# Shaping an antibody against an S1 motif protein

Our target is an S1 motif domain-containing protein from Actinomycetes, possibly just one domain of it.

Its sequence: MAALPVGAPIAGEVIGRQPFGVFIRIDGAPDAVGLAEVTTMPREGELPPMGARITGTVVSHAEHNHQVRVRLANRRP

Our starting antibody Fv: VH: QVQLQESGPGLVKPSQTLSLTCSFSGFSLSTSGNLIGWIRQPSGKGLEWLAHINWKDYKEYNPSLKSRLTISKDTSKNQVSLKITSVTAADTAVYFCARNLSETGALVSWGQGTLVTVSS VL: DIQMTQSTSSLSASVGDRVTITCRASQSIYFTLNWYQQKPGKAVKLLIYWTSSLQSGVPSRFSGSGSGTDYTLTISSLQQEDFATYFCQQILLTPTTFGQGTKLEIK

Computed backbone of the complex, before any changes:
Amino acid sequence: MAALPVGAPIAGEVIGRQPFGVFIRIDGAPDAVGLAEVTTMPREGELPPMGARITGTVVSHAEHNHQVRVRLANRRP
Amino acid sequence: QVQLQESGPGLVKPSQTLSLTCSFSGFSLSTSGNLIGWIRQPSGKGLEWLAHINWKDYKEYNPSLKSRLTISKDTSKNQVSLKITSVTAADTAVYFCARNLSETGALVSWGQGTLVTVSS
Amino acid sequence: DIQMTQSTSSLSASVGDRVTITCRASQSIYFTLNWYQQKPGKAVKLLIYWTSSLQSGVPSRFSGSGSGTDYTLTISSLQQEDFATYFCQQILLTPTTFGQGTKLEIK
């Protein structure tokens, strides 16, 4: 993801919840989806609810794969 | 070398409780990012997810079966157990355990499965 | 729940063929789809995660693509060891669900 380098700030919405983390629709990147794994939450093990607004940073991604791993900074503004 | 092995009773009578154990090596559930899931496959049918447990003892169950399922772990023995109460013929299946990684959400390593038949 | 449909339950093919297996979700799943291979007597094997990422140790003849509700697994040049049943899995929502499988048979 050239538009989402590692360390870049992101904001988005929780669109999926799983025991391993939450999936995020990232603002400004409609062809990307983020995964915030439970290990990277500010409160480890506590998953934000469906529809929650989040902010965070990019941890890693695969080019041309639409996949972005993120670390959540705060649950909501 | 990651390995998982399921063990179970083979045959269970209707109305009894089915108990399964997943023994694994090559990783630990005390390490963050590892989960164990249970999946079953009735003969000639597709795969059905049953439950997951993570390193913090957080558990999730398939809602259609939740009232009958209990998942637990013994981290020191590298084992995860699944119990299914009040079994019927519909619970006859091959039961798999698998390692799920939180960084991808994928079931990266599976056991070979154990057949459980529910019959009188 | 998200239902996953593999419209073809069985395919016949020959070694060397290009094979495409399809999977459809009942709603958009935003690339959150994995592919697995199942052979009798062997552990199920992860092939592809997140639509198109190749799992370590999986031959490059396997590839995945798709978006929205429609996803495909492609084997570019079929090998003898590729005769198996293939399942897709959505991981967007709990319960995670699988397609019913596509069995790839020797022609």

The site spans strands and loops, with a hydrophobic patch at P19, F20 and F23 and polar partners such as Q18, E37 and N65. Antibody residues always carry HC or LC, for heavy or light chain; unlabelled residues are the target's. Numbering is sequential along each chain.

Every structure and outcome here is a model's prediction, untested by experiment.

## 1. HC Y58->D / LC T94->S

HC Y58 grazes G45, while LC T94 hydrogen-bonds to Q18 and the R17 backbone. The design ranks about the same, so the start remains our current lead. The aspartate finds no lasting partner and the serine keeps only a backbone bond to R17, suggesting that this Q18 bond is dispensable.

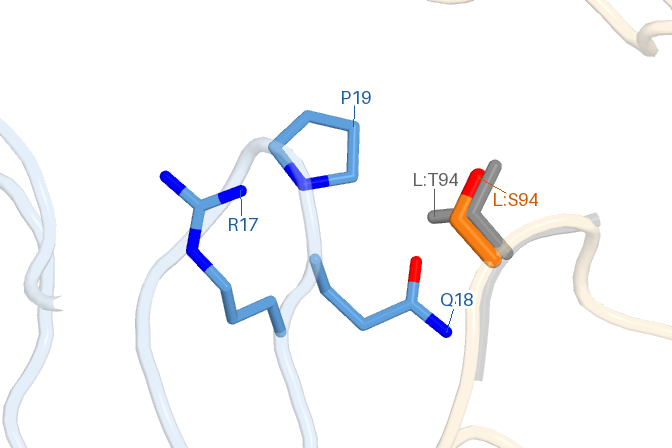
LC T94->S beside R17, Q18 and P19, with the old side chain gray, the new one orange and target residues blue. Throughout, dashed lines are the polar contacts of just the one model drawn; some don't hold up in repeat predictions, and the text doesn't count them.

## 2. HC S32->Y / LC S53->Y

HC S32 brushes T39, and LC S53 hydrogen-bonds to N65 and Q67. The modelled interface deteriorates. The tyrosines rest against T39, A62 and N65, but the Q67 bond disappears, as does the bond from HC S102 to E37. Added bulk may not repay lost polar contacts.

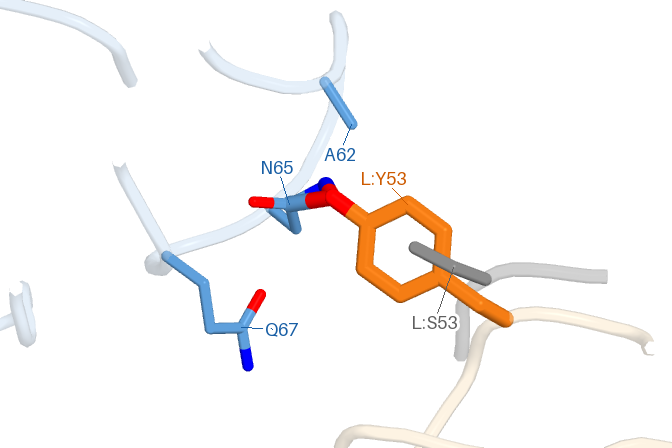
LC S53->Y with A62, N65 and Q67.

## 3. LC T32->N / LC L92->G

Both original residues lie against F23, and LC L92 also covers I15 and G16. This design ranks far worse. It cannot be placed reliably on the target, plausibly because both swaps strip nonpolar surface from around F23.

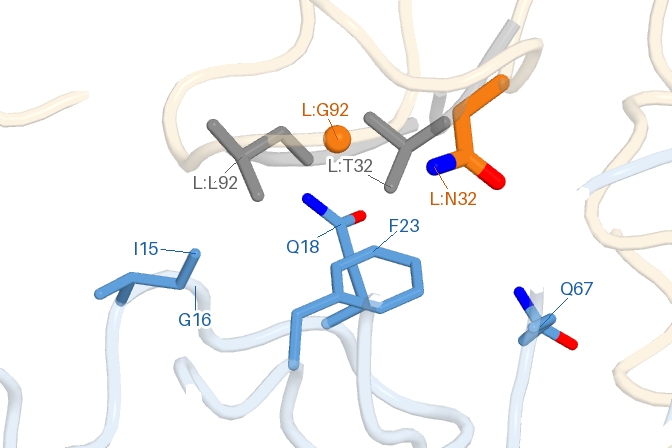
LC L92->G / LC T32->N near I15, G16 and F23.

## 4. HC E60->D / LC S53->N / LC I91->F

HC E60 touches P19, and LC S53 bonds to N65 and Q67. LC I91 meets F20 and F23, its backbone bonding to Q18. We get a poorer predicted binder. The aspartate keeps P19, but the asparagine loses both bonds and the phenylalanine loses F20. New heavy-chain contacts elsewhere apparently cannot compensate.

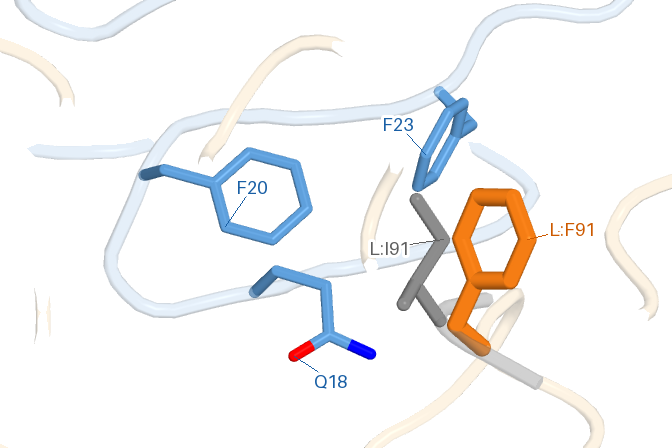
LC I91->F with Q18, F20 and F23.

## 5. HC L35->F / LC T94->S

HC L35 sits against P19 and F20; LC T94 bonds to R17 and Q18. The design ranks better and becomes the current lead. Phenylalanine keeps both partners and reaches V38, while the serine makes only faint contact. Since that serine appeared in the neutral first design, the larger hydrophobic ring is the likelier contributor.

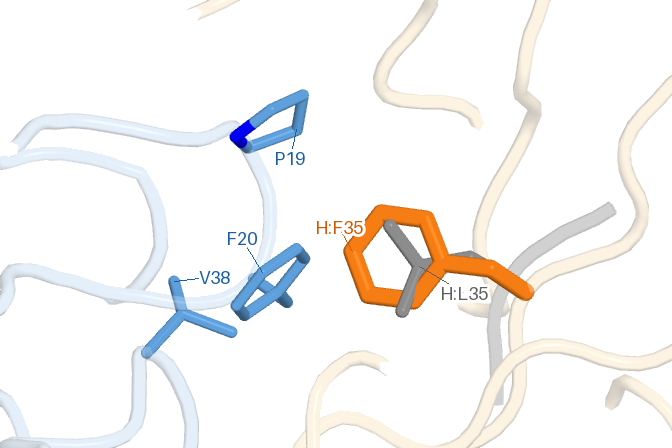
HC L35->F with P19, F20 and V38.

## 6. HC S32->T / LC I91->P / LC S94->G

HC S32 skims T39 and E44, and LC S94 skims R17 and Q18. LC I91 engages Q18, F20 and F23. The modelled interface deteriorates sharply, leaving no dependable binding geometry. Proline constrains a backbone and glycine loosens it, so together they may distort the loop that bonds to Q18.

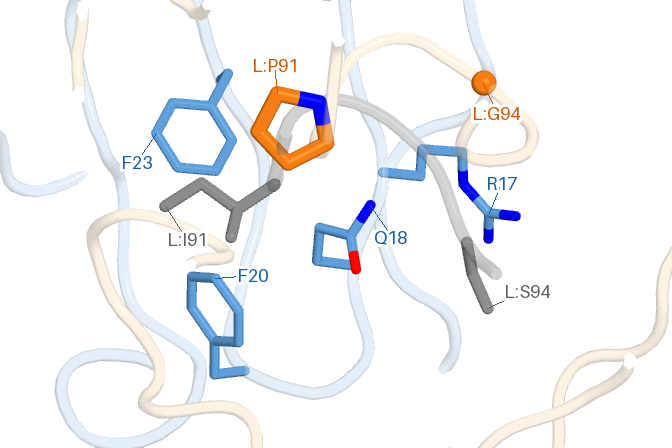
LC I91->P / LC S94->G with R17, Q18, F20 and F23.

## 7. HC F35->G / LC S53->H / LC L92->S

HC F35 covers P19, F20 and V38, while LC S53 now grazes A62 and E63. LC L92 covers I15, G16 and F23 and shares a backbone bond with R17. The result is a far poorer predicted binder. Its placement is uncertain, probably because two hydrophobic anchors vanish at once.

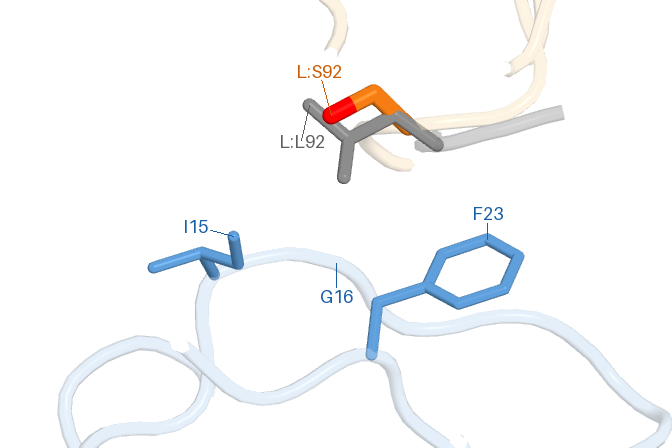
LC L92->S with I15, G16 and F23.

## 8. HC F35->D / HC K56->A / LC W50->L

HC F35 again starts on P19, F20 and V38. HC K56 brushes E44, and LC W50 spans F23, L35 and Q67. This one ranks worse. The aspartate hardly reaches F20, the alanine has no stable partner, and the leucine retains only Q67. Losing two aromatic faces seems to outweigh a new salt bridge from HC E103 to R69.

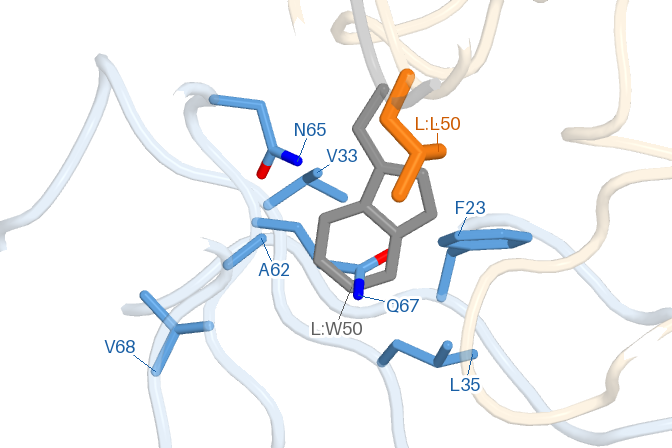
LC W50->L amid target residues including F23, L35 and Q67.

## 9. HC G33->R / HC S102->T / LC T96->A

HC S102 contacts F20 and hydrogen-bonds to E37. HC G33 lightly touches T39, as LC T96 does Q18. The modelled interface deteriorates. Threonine preserves both contacts and alanine stays near Q18, but arginine finds no partner and HC F35 loses V38. That indirect loss may be the cost.

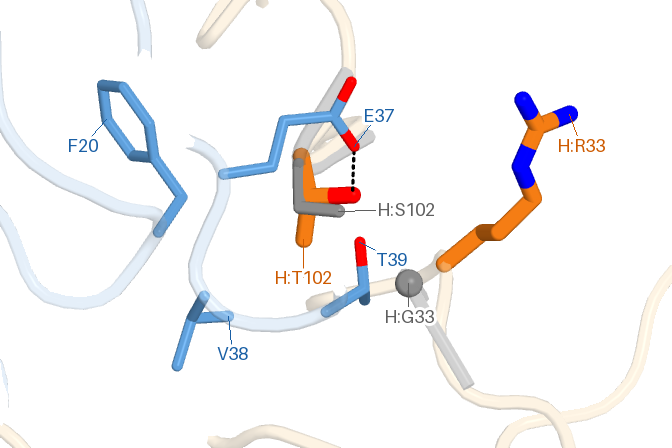
HC S102->T / HC G33->R with F20, E37, V38 and T39.

## 10. HC S32->N / HC E60->L / LC Y49->P

HC S32 grazes T39 and E44, HC E60 meets P19, and framework residue LC Y49 has no regular target partner. The design is a poorer predicted binder. Contacts at these positions change little, though LC F31 loses V33. Perhaps proline strains the framework next to LC W50.

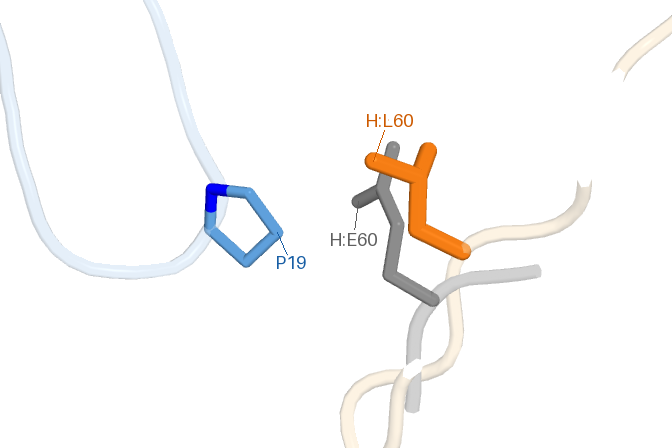
HC E60->L beside P19.

## 11. HC T104->S / LC Y30->L / LC F31->M

HC T104 skims L35 and R69. LC Y30 rests on I15, and LC F31 on D31 and V33. The combination ranks worse. Leucine makes only glancing contact, serine and methionine disengage, and LC L92 loses I15. Broad rings may suit this surface better than aliphatic chains.

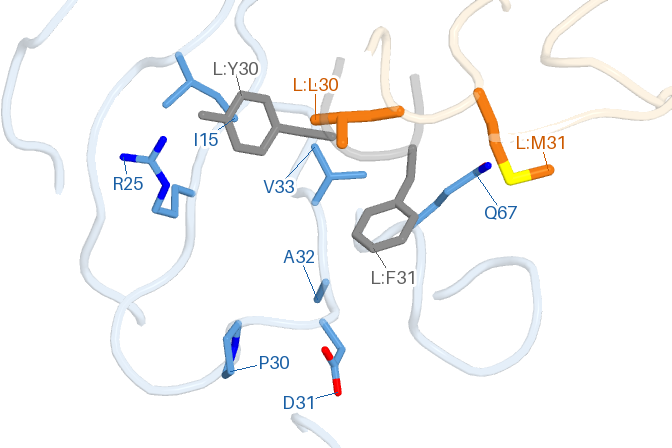
LC F31->M / LC Y30->L near I15, D31 and V33.

## 12. LC L54->T / LC I91->Y / LC L93->I

LC L54 brushes E63. LC I91 contacts F20 and F23, LC L93 contacts M50, and both backbones bond to Q18. Here the modelled interface deteriorates. Tyrosine and isoleucine keep those contacts, and threonine drifts clear. Elsewhere LC F31 loses V33 and LC W50 loses L35, just as in design 4, so a ring at LC 91 may displace its neighbours.

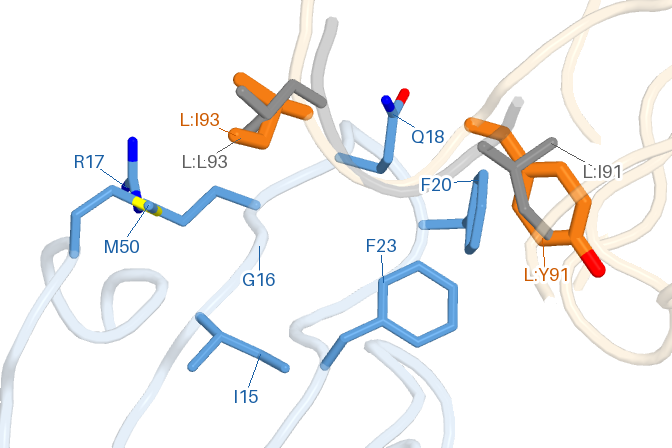
LC L93->I / LC I91->Y near Q18, F20, F23 and M50.

## 13. HC S102->L / LC T96->S

HC S102 lies against F20 and bonds to E37; LC T96 only skims Q18. The design ranks far worse. The light-chain contact is unchanged, but leucine meets F20 and E37 without a hydrogen bond, and HC F35 loses V38. Covering a carboxylate while removing its partner is probably costly.

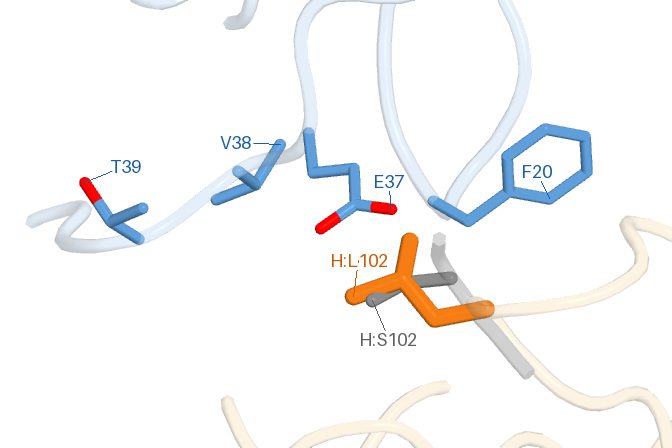
HC S102->L with F20, E37, V38 and T39.

## 14. HC K56->N / HC N100->L / LC T51->A

HC K56 just reaches E44, HC N100 just reaches F20, and LC T51 has no consistent contact. The modelled interface improves, and all three swaps enter the current lead. Asparagine hydrogen-bonds to E44 and leucine settles against F20, while alanine stays clear. The new bond, the added hydrophobic cover, or both could explain the gain.

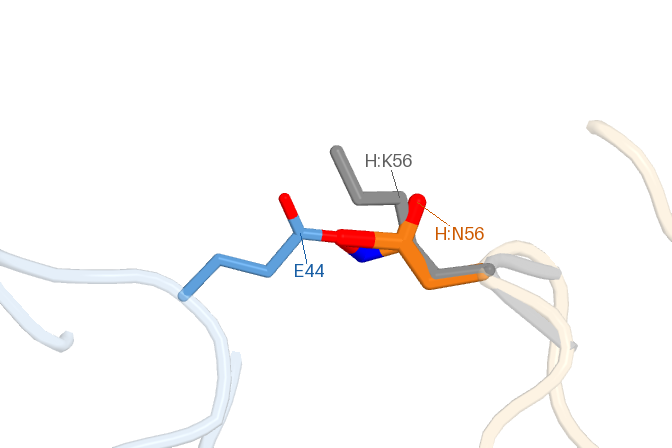
HC K56->N beside E44.

## 15. HC F35->L / HC L100->N / LC S94->T

These swaps restore three starting residues. HC F35 covers P19, F20 and V38, HC L100 covers F20, and LC S94 shares a backbone bond with R17. We get a poorer predicted binder. Threonine regains the Q18 bond, but leucine misses V38 and asparagine scarcely meets F20. Hydrophobic coverage appears to matter more than that bond.

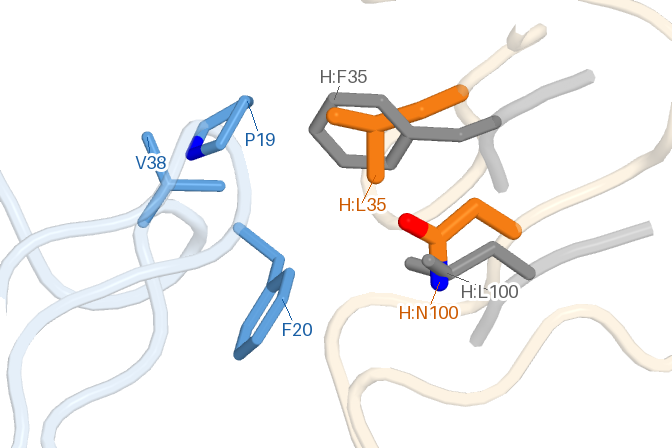
HC F35->L / HC L100->N with P19, F20 and V38.

## 16. HC Y58->D / HC E60->S

In the current lead, both residues lean on P19. The design ranks better, and we keep both swaps. Serine holds P19, aspartate lets go, and HC N56 now rests against R43 with a backbone hydrogen bond. Smaller side chains may let this loop settle differently, though we cannot separate their effects.

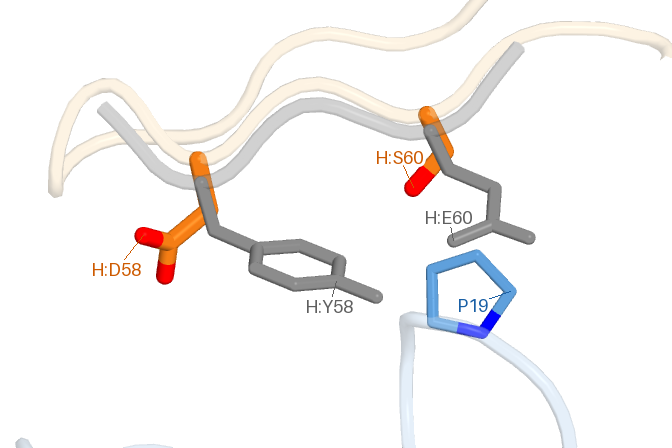
HC E60->S / HC Y58->D beside P19.

## What this target wants

Design 16 is the overall best, ranking far better than the start, with a confidently predicted interface. It carries HC L35->F / HC K56->N / HC Y58->D / HC E60->S / HC N100->L / LC T51->A / LC T94->S.

Its sequence: VH: QVQLQESGPGLVKPSQTLSLTCSFSGFSLSTSGNFIGWIRQPSGKGLEWLAHINWNDDKSYNPSLKSRLTISKDTSKNQVSLKITSVTAADTAVYFCARLLSETGALVSWGQGTLVTVSS VL: DIQMTQSTSSLSASVGDRVTITCRASQSIYFTLNWYQQKPGKAVKLLIYWASSLQSGVPSRFSGSGSGTDYTLTISSLQQEDFATYFCQQILLSPTTFGQGTKLEIK

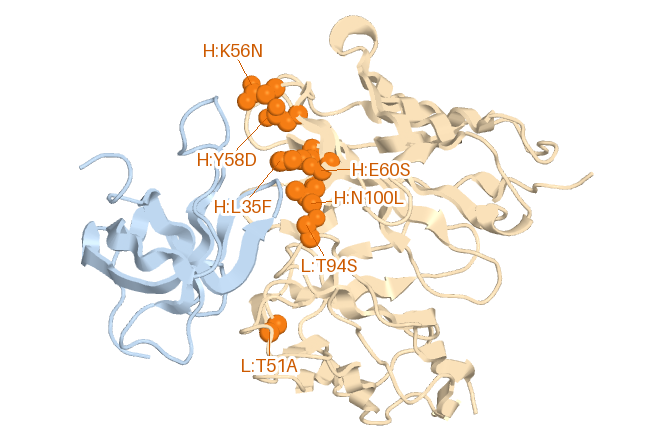
The final complex, with the target pale blue, the binder pale orange and side chains that differ from the start as orange spheres.

Because swaps always come in groups, preferences at single positions are inferences. The predictions favor hydrophobic cover over P19, F20 and F23: aromatics at HC 35 and LC 50, and branched aliphatic chains at HC 100, LC 91 and LC 92. They also favor rings at LC 30 and LC 31, against I15 and D31.

Around that core, they favor a small hydrogen-bond donor at HC 102 for E37, compact polar residues at HC 56, HC 58 and HC 60, serine at LC 53, and an undisturbed LC 91–94 backbone along R17 and Q18. They disfavor shrinking the hydrophobic anchors, putting a ring or proline at LC 91, and facing E37 with a purely nonpolar side chain.